Tuning a minibinder against a Fido domain

The target was a Fido domain-containing protein from Deinococci. The site was a mostly helical surface, where a hydrophobic stretch ran between charged side chains and a few loops. The binder was a small helical protein of 76 residues.

Target sequence: MDYPTKKYVLELHDDVLEVSEGRPGVAHIGVIESAVSKPVTSLGGEDAYPTFFTKLAAIGYTLAHDHGFSDGNKRTALQVMLNVLEANGFYPDPSDREKVTAAILAAMNLLDVAGLRVTLMLWCGIDPADAEA

Starting binder: MALETLLKKAEKALKKAEEEGKFSPKVKRSVKEFLAVDGDDDEFETEDEEEEEEYIKEMVEEAIELLKELIKKRKS

Predicted starting complex, target first:
């Protein structure tokens, strides 16, 4: 499975701002570094996030909530997650209703890493009960 | 399991907001930020606090209904 690099995230952020006319800038580069480190983060010699969808959800959650950029944090997080899913052979296809549901749950702080994993799996047509994904 | 957990969290959050009579200011700001990705003046922009609360409540109820539908579909 291929995970995003810091350079890739920064490039996607530039693209997101170009389309949306947002203010450029990295507010806290350490947040971006933390996000891209999630796939290899260890607890007691084991992965902190043991599955692909959980690793990707941890990346996206960190980008969306920890304010690494001055603007465009949520849109960058979304684009990173969608692009990484596609790069790994998944085809996310959420309806407008599914997108609004995810947005409202995230805004209410109900969409933690586990909930975001569920959301990404549903967008890809994968049963969230599949513990190995 | 995972869908059921998310549904329970959403239902608990709605019940709490109904008991308190409002959503917190932090939640309201987050909803605007998450929903207004490309639009500056979306349908959520209003100065009427009661109208804002009703819109948020309606969106949470729709999210709960979708989660229930997904759980039911999985079981059929």
């Amino acid at each position: 499975m291929d995970y995003p690099t810091k350079k890739y995230v920064l490039e996607l952020h530039d693209d997101v701002l170009e389309v949306s006319e947002g203010r450029p800038g990295v507010a806290h580069i350490g947040v971006i570094e933390s996000a891209v480190s999630k796939p290899v983060t260890s607890l007691g010699g084991e992965d902190a996030y043991p599955t692909f969808f959980t690793k990707l959800a941890a990346i996206g959650y960190t980008l969306a909530h920890d304010h690494g950029f001055s603007d465009g944090n949520k849109r960058t997080a979304l684009q990173v997650m969608l692009n990484v899913l596609e790069a790994n052979g998944f085809y996310p296809d959420p309806s407008d209703r599914e997108k609004v549901t995810a947005a409202i749950l995230a805004a209410m702080n109900l969409l933690d890493v586990a909930g975001l994993r569920v959301t990404l799996m549903l967008w890809c047509g994968i049963d969230p009960a599949d513990a190995e994904a | 399991m995972a869908l059921e957990t998310l549904l329970k969290k959403a239902e608990k959050a709605l019940k709490k907001a109904e008991e308190e009579g409002k959503f917190s200011p932090k939640v309201k700001r987050s909803v605007k930020e998450f929903l207004a990705v490309d639009g500056d003046d979306d349908e959520f922009e209003t100065e009427d606090e009661e109208e804002e609360e009703e819109y948020i409540k309606e969106m949470v109820e729709e999210a709960i209904e979708l989660l229930k539908e997904l759980i039911k579909k999985r079981k059929s």

Every structure and outcome here was computed, and no affinity was measured. Each variant was built on the best design so far and compared with it.

The first variant changed E to Y at position 33, and it was predicted to come out far behind the starting design. In the binder's second helix, E33 had formed a salt bridge with the target's K74. With tyrosine there, the binder could not be placed reliably. Trading a negative charge for a bulky, neutral ring probably cost it an important pairing.

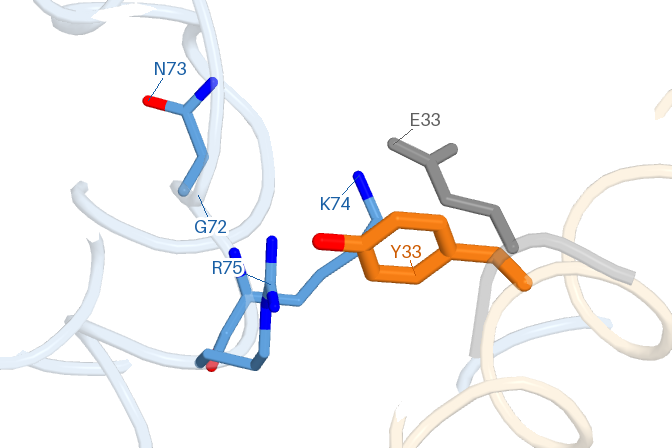
E to Y at position 33, overlaid on the earlier pose near the target's K74 and R75, with the old side chain gray, the new one orange and target residues blue. Each close-up shows one of several predicted models, with close polar atoms joined by dashes; some don't hold up in repeat predictions, and the text doesn't count them.

Next door, F to L at position 34 greatly weakened predicted binding. The phenylalanine had nestled against the target's K74, A103, A106 and A107, while the leucine variant had no dependable bound structure. Alanines leave room for a broad ring, and leucine may have been too small to fill it.

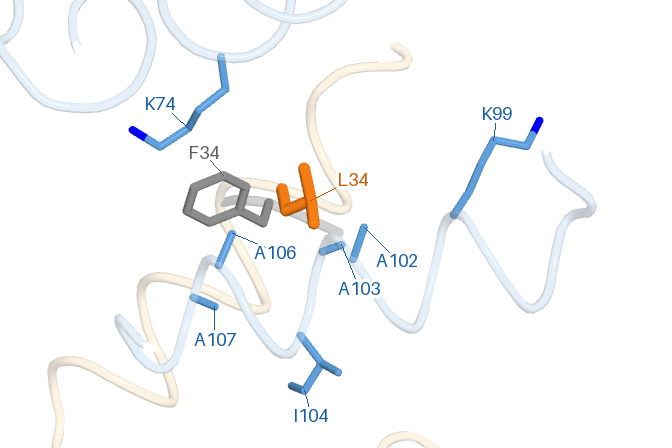
F to L at position 34, overlaid on the earlier pose beside the target's K74, A103, A106 and A107.

With V to I at position 37, the binder was expected to hold the target about as strongly as before. Valine had rested against the target's R75, and isoleucine leaned on K74 instead. Both target side chains have long carbon stems, so one nonpolar contact seems to have replaced another. Valine stayed.

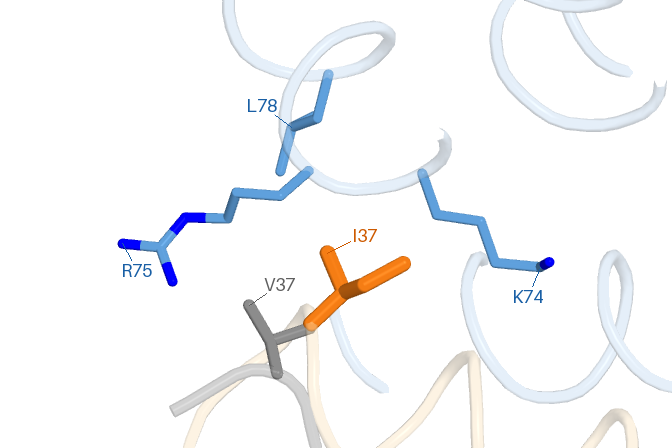
V to I at position 37, with the target's K74, R75 and L78.

The substitution of V to N at position 31 sharply reduced predicted affinity. Valine had covered the target's I104 and A107, and the asparagine variant gave no trustworthy complex. An amide needs hydrogen-bond partners, which these nonpolar side chains were unlikely to supply.

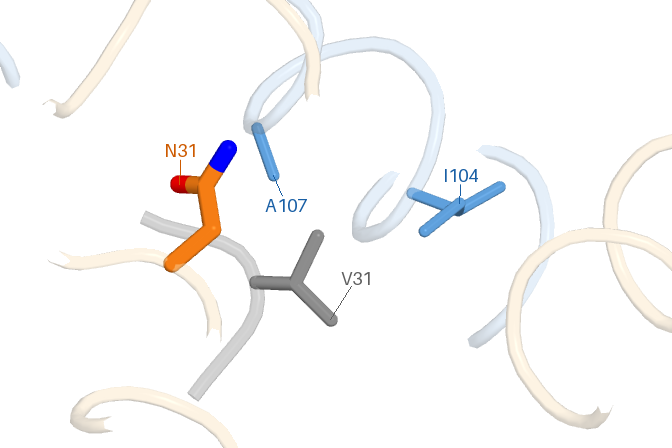
V to N at position 31, overlaid on the earlier pose next to the target's I104 and A107.

Another variant combined D to Q at position 38 with E to D at position 62, and the modelled interaction gained strength. The binder's D38 had only grazed the target's R75, whereas the longer glutamine lay against K99. In the third helix, D62 kept the salt bridge that E62 had made with the target's R97. The new contact was a plausible explanation, but neither substitution was tested alone. Both were carried forward.

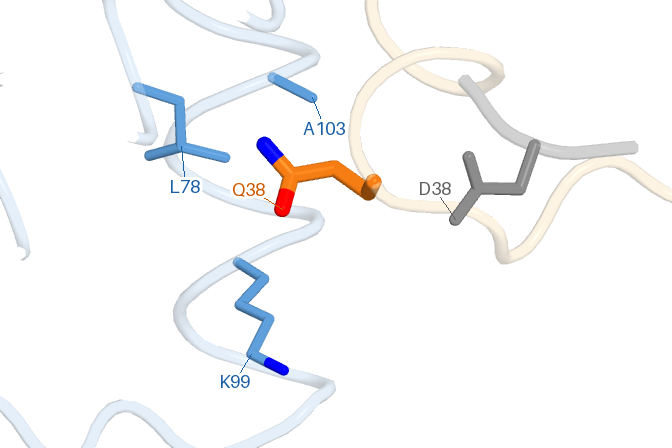
D to Q at position 38, with the old binder overlaid on the new pose near the target's L78, K99 and A103.

Following D to F at position 40, the binder was predicted to bind much more strongly. This loop residue had hovered at the edge of the target's D96, one acid near another. Phenylalanine settled against D96, K99 and V100, probably burying more nonpolar surface while removing a like charge. This became the best design so far.

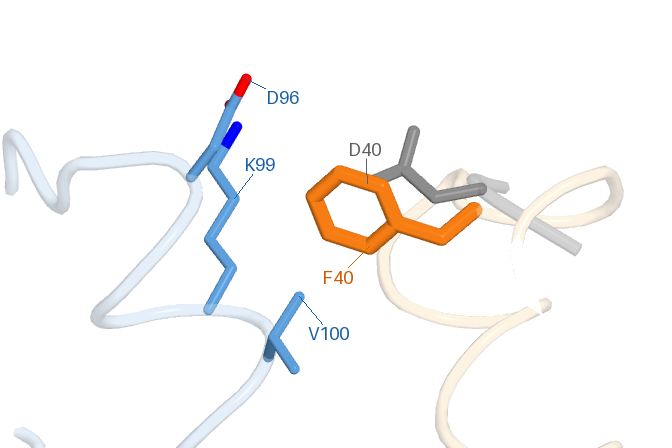
D to F at position 40, with the target's D96, K99 and V100.

A variant with V to Y at position 27 and F to I at position 34 was predicted to fall behind. Tyrosine made fuller contact with the target's A107 and M108 than valine had. Isoleucine kept the three target alanines but no longer reached K74, consistent with a need for the larger ring. A few contacts appeared elsewhere, yet the binder's L6 lost the target's L111, K9 lost its salt bridge to D112, and V37 lost L78. The two substitutions could not be judged separately.

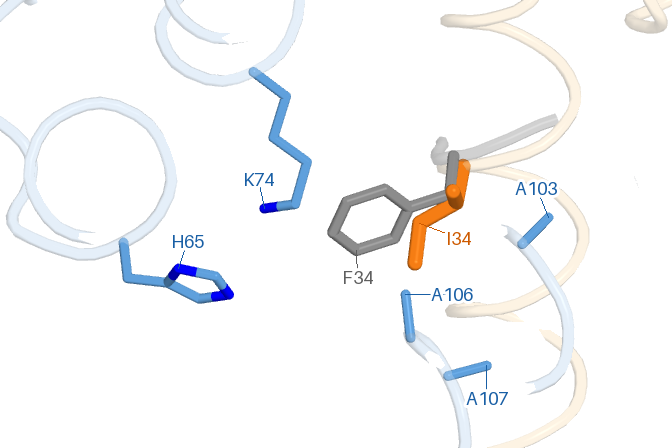
F to I at position 34, with the target's H65, K74, A103, A106 and A107.

In the third helix, E to D at position 69 had little effect on predicted binding. Either acid formed a salt bridge with the target's R97, whose flexible side chain could presumably accommodate both lengths. Glutamate was retained.

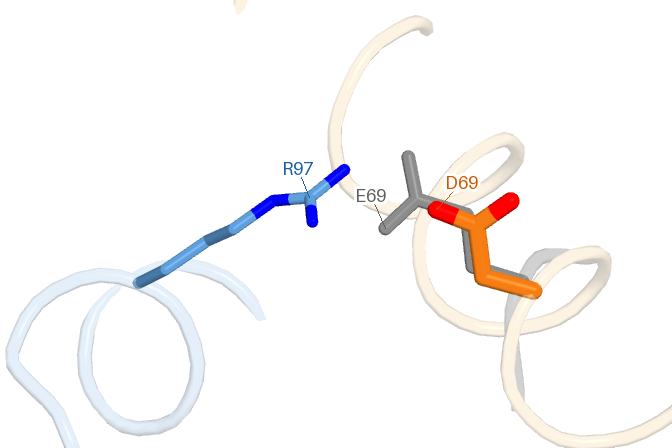
E to D at position 69, with the target's R97.

The variant with A to D at position 36 was expected to bind about as strongly as the best design so far, and was not kept. Alanine had scarcely reached the target's R75, and aspartate made a salt bridge with it. Such a pair may earn little at the edge of an interface, where water already satisfies both charges.

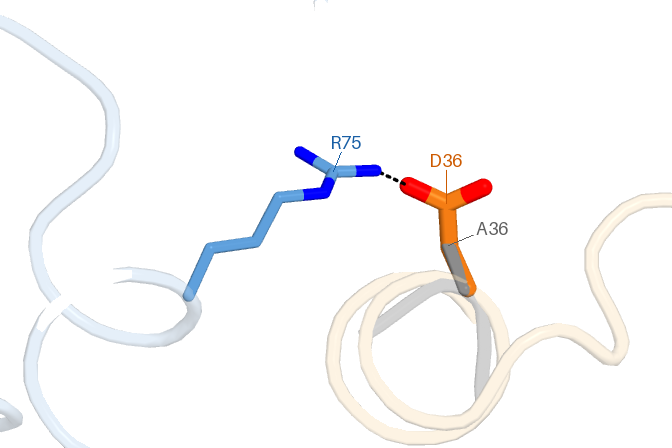
A to D at position 36, with the target's R75.

Together, V to E at position 37 and Q to D at position 38 greatly reduced predicted affinity. Valine had been touching the target's K74, R75 and L78. Glutamate gained a salt bridge and backbone hydrogen bonds in this region, but gave up L78 and came close to the target's negatively charged D71. The binder's E33 lost its own bridge to K74, perhaps through competition. Meanwhile, the restored D38 left the target's K99 and only brushed A103, and the binder's F40 lost D96 and K99. The new polar contacts apparently could not offset this disruption.

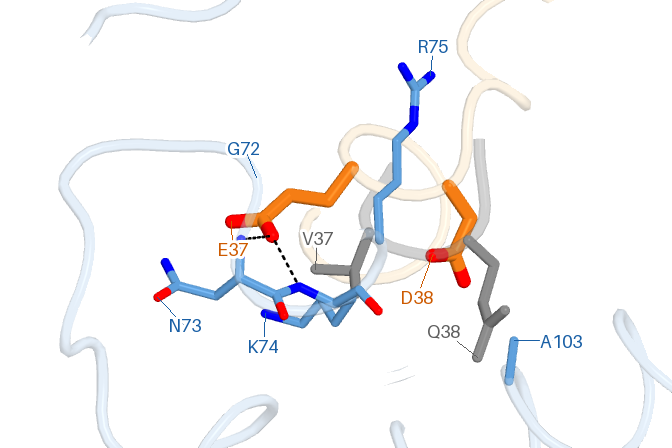
V to E at position 37 and Q to D at position 38, with the old binder overlaid on the new pose near the target's K74, R75 and A103.

V to Y at position 27 returned alongside M to V at position 59, and the modelled interaction lost a great deal of strength. Tyrosine again lay against the target's A107 and M108. V59 touched V100 and I104 on the target, as methionine had, and the binder's A63 picked up I104. Once more, the binder's L6 and K9 lost their contacts with L111 and D112. That repetition hinted that Y27 disturbed the first helix, although the smaller, less helix-friendly V59 could also have contributed.

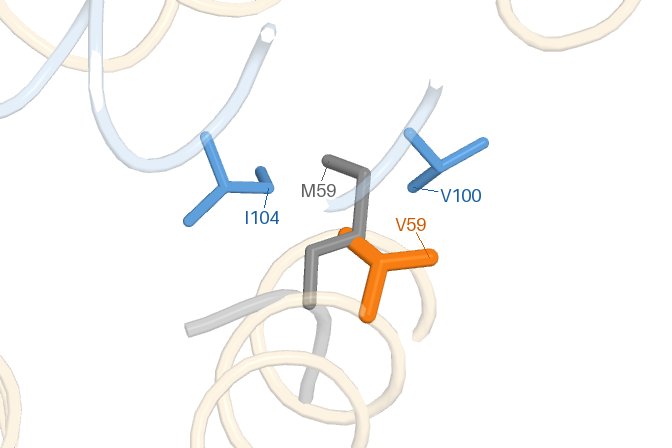
M to V at position 59, with the target's V100 and I104.

Following E to D at position 65, predicted binding stayed about the same. Both acids sat at the fringe of the target's R97, so there was probably little to gain or lose. The substitution was left out.

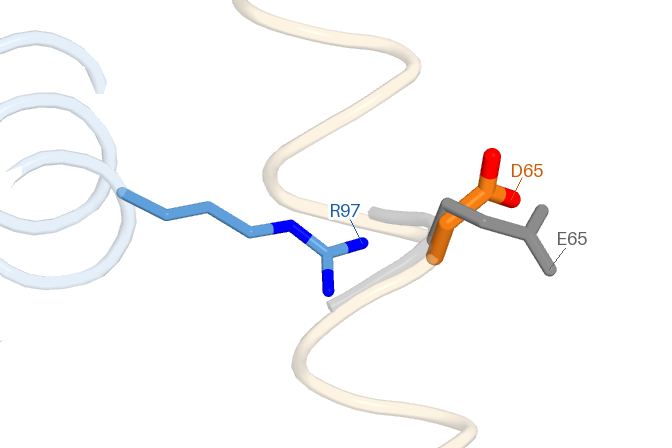
E to D at position 65, with the target's R97.

A variant with L to Y at position 66 was predicted to finish roughly level with the best design so far. Tyrosine preserved leucine's contacts with the target's R97, E98 and T101 and added a hydrogen bond to E98. Shared packing seemed to matter more than the extra bond, and leucine remained.

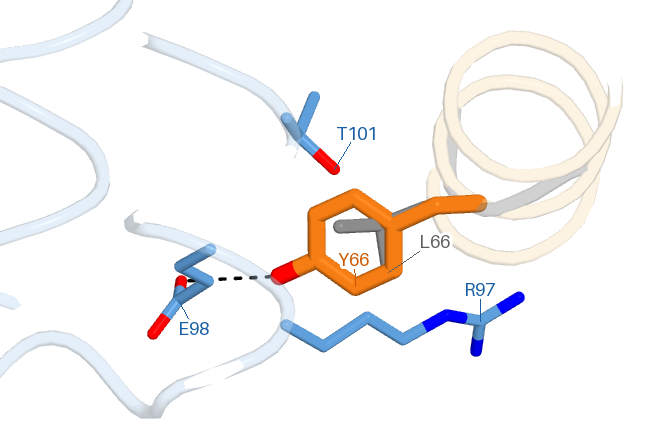
L to Y at position 66, with the target's R97, E98 and T101.

Combining S to Y at position 30 with V to W at position 31 severely weakened predicted binding. Both original residues had sat against the target's A107, with valine also touching I104. No convincing complex emerged with the two rings. They may have been too bulky for such a close fit between helices, though either could have been responsible.

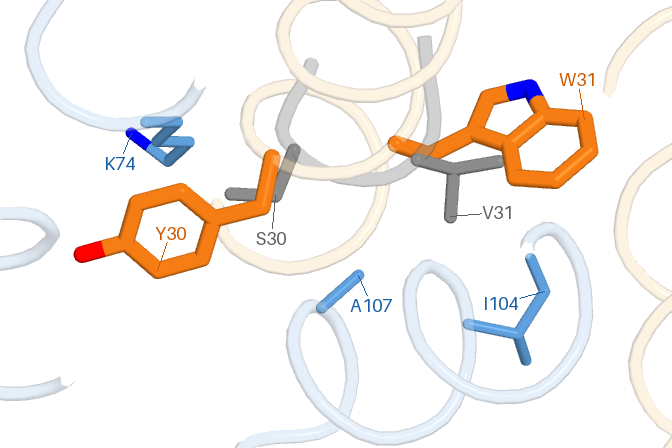
S to Y at position 30 and V to W at position 31, with the target's K74, I104 and A107.

With L to V at position 6, in the first helix, the binder was expected to bind less strongly. Leucine had reached a cluster of target leucines, L105, L110 and L111. Valine made no consistent target contact, presumably because it was too short. Elsewhere, the binder's F23 gained a contact with the target's M108, but D62 lost its bridge to R97.

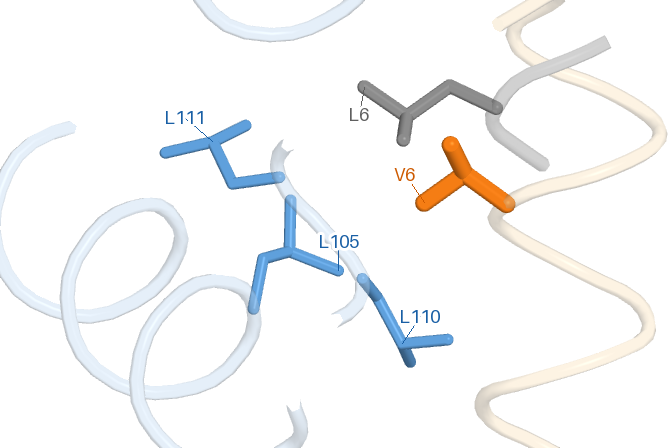
L to V at position 6, with the target's L105, L110 and L111.

The paired substitutions of A to Q at position 10 and F to M at position 40 lowered predicted affinity a long way. The binder's A10 had lain just within reach of the target's L105 and L110, while F40 had covered D96, K99 and V100. The variant's placement was too uncertain to read contacts from. A larger polar group near the leucines, the missing ring, or both might explain the result.

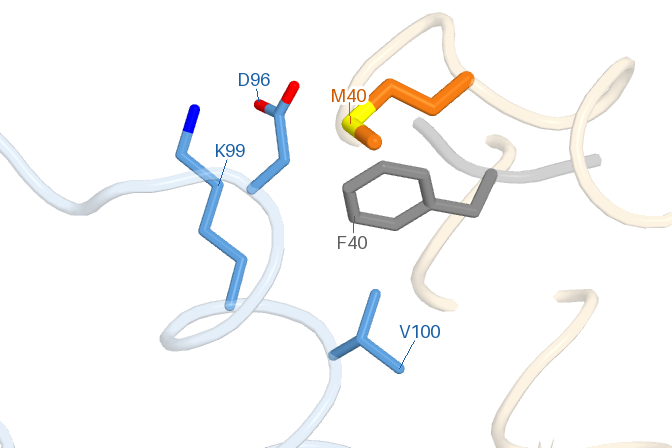
F to M at position 40, with the target's D96, K99 and V100.

With R to F at position 74, near the end of the binder's third helix, the modelled interaction grew stronger. Arginine had made only glancing contact with the target's D127, despite their opposite charges. Phenylalanine lay against L122, D127 and P128. The target's leucine and proline offered nonpolar surfaces that likely suited a ring better, and the substitution was carried forward.

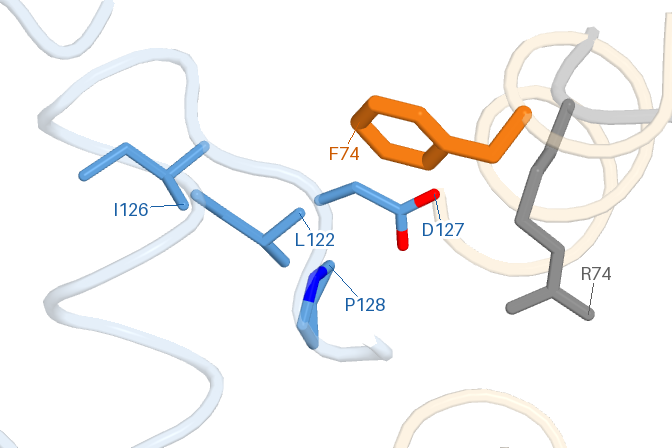
R to F at binder position 74, with the target's L122, I126, D127 and P128.

Following A to S at position 36, the binder was predicted to bind much as before, so alanine stayed. Serine formed hydrogen bonds with the target's R75, which alanine had only skimmed. As with aspartate here, the added polar contacts may simply have replaced bonds to water.

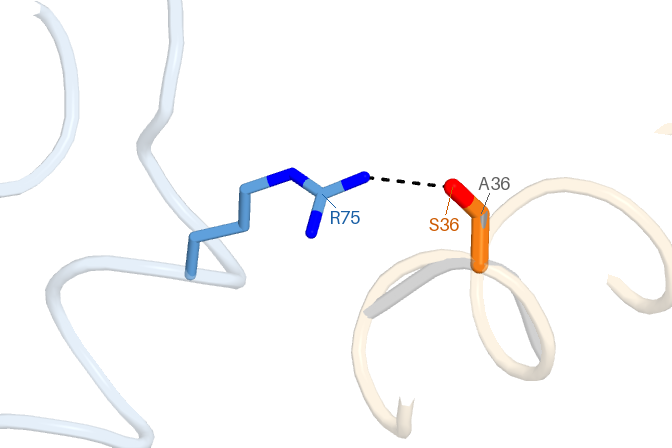
A to S at position 36, with the target's R75.

A variant with L to K at position 66 and L to R at position 67 was predicted to trail far behind. The binder's L66 had rested on the target's R97, E98 and T101, and L67 had lightly touched L105. No reliable bound arrangement was found. Two positive charges replacing leucines near the target's R97 could have caused repulsion or spoiled packing, including within the binder itself.

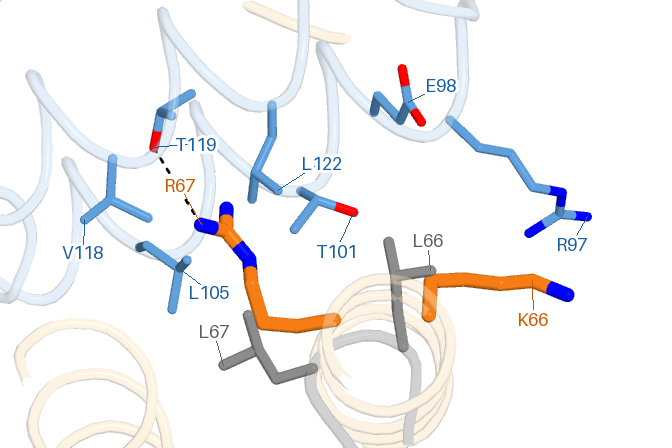
L to K at position 66 and L to R at position 67, with target residues including R97, E98, T101 and L105.

The best design overall carried D to Q at position 38, D to F at position 40, E to D at position 62 and R to F at position 74. It was predicted to bind far better than the start, with a confidently modelled interface.

Final binder: MALETLLKKAEKALKKAEEEGKFSPKVKRSVKEFLAVQGFDDEFETEDEEEEEEYIKEMVEDAIELLKELIKKFKS

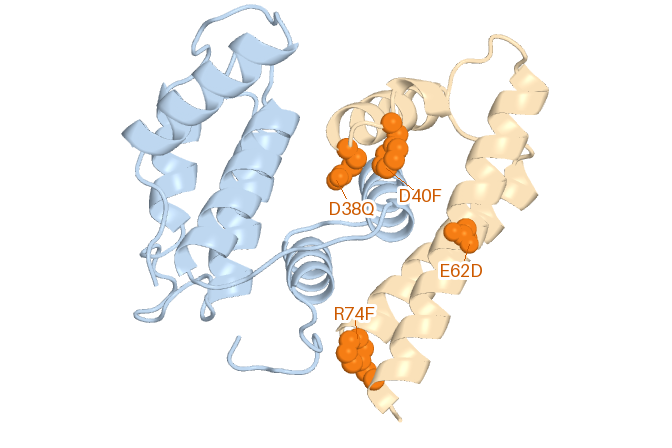
The final complex, with the target pale blue, the binder pale orange and the side chains that differ from the start as orange spheres.

For this target, the predictions favored a closely fitted nonpolar center. That meant a compact hydrophobic residue at binder position 31 against the target's I104 and A107, phenylalanine at 34 over its alanines, and a leucine at 6 long enough to reach its leucine cluster. Valine or isoleucine suited position 37, and leucine or tyrosine suited 66. The clearest gains came from extending this surface with phenylalanines at binder positions 40, against the target's K99 and V100, and 74, against its L122 and P128.

Around that center, the predictions favored an acid at binder position 33 for the target's K74. The best design also kept acids at 62 and 69 for the target's R97, glutamine at 38 beside K99, and lysine at 9 for D112. Extra polar bonds from positions 36 and 66 added little. The predictions argued against shrinking the hydrophobic anchors or making position 31 polar. They also disfavored the combinations that put large rings at 30 and 31, acids at 37 and 38, or positive charges at 66 and 67, as well as both pairs containing tyrosine at 27.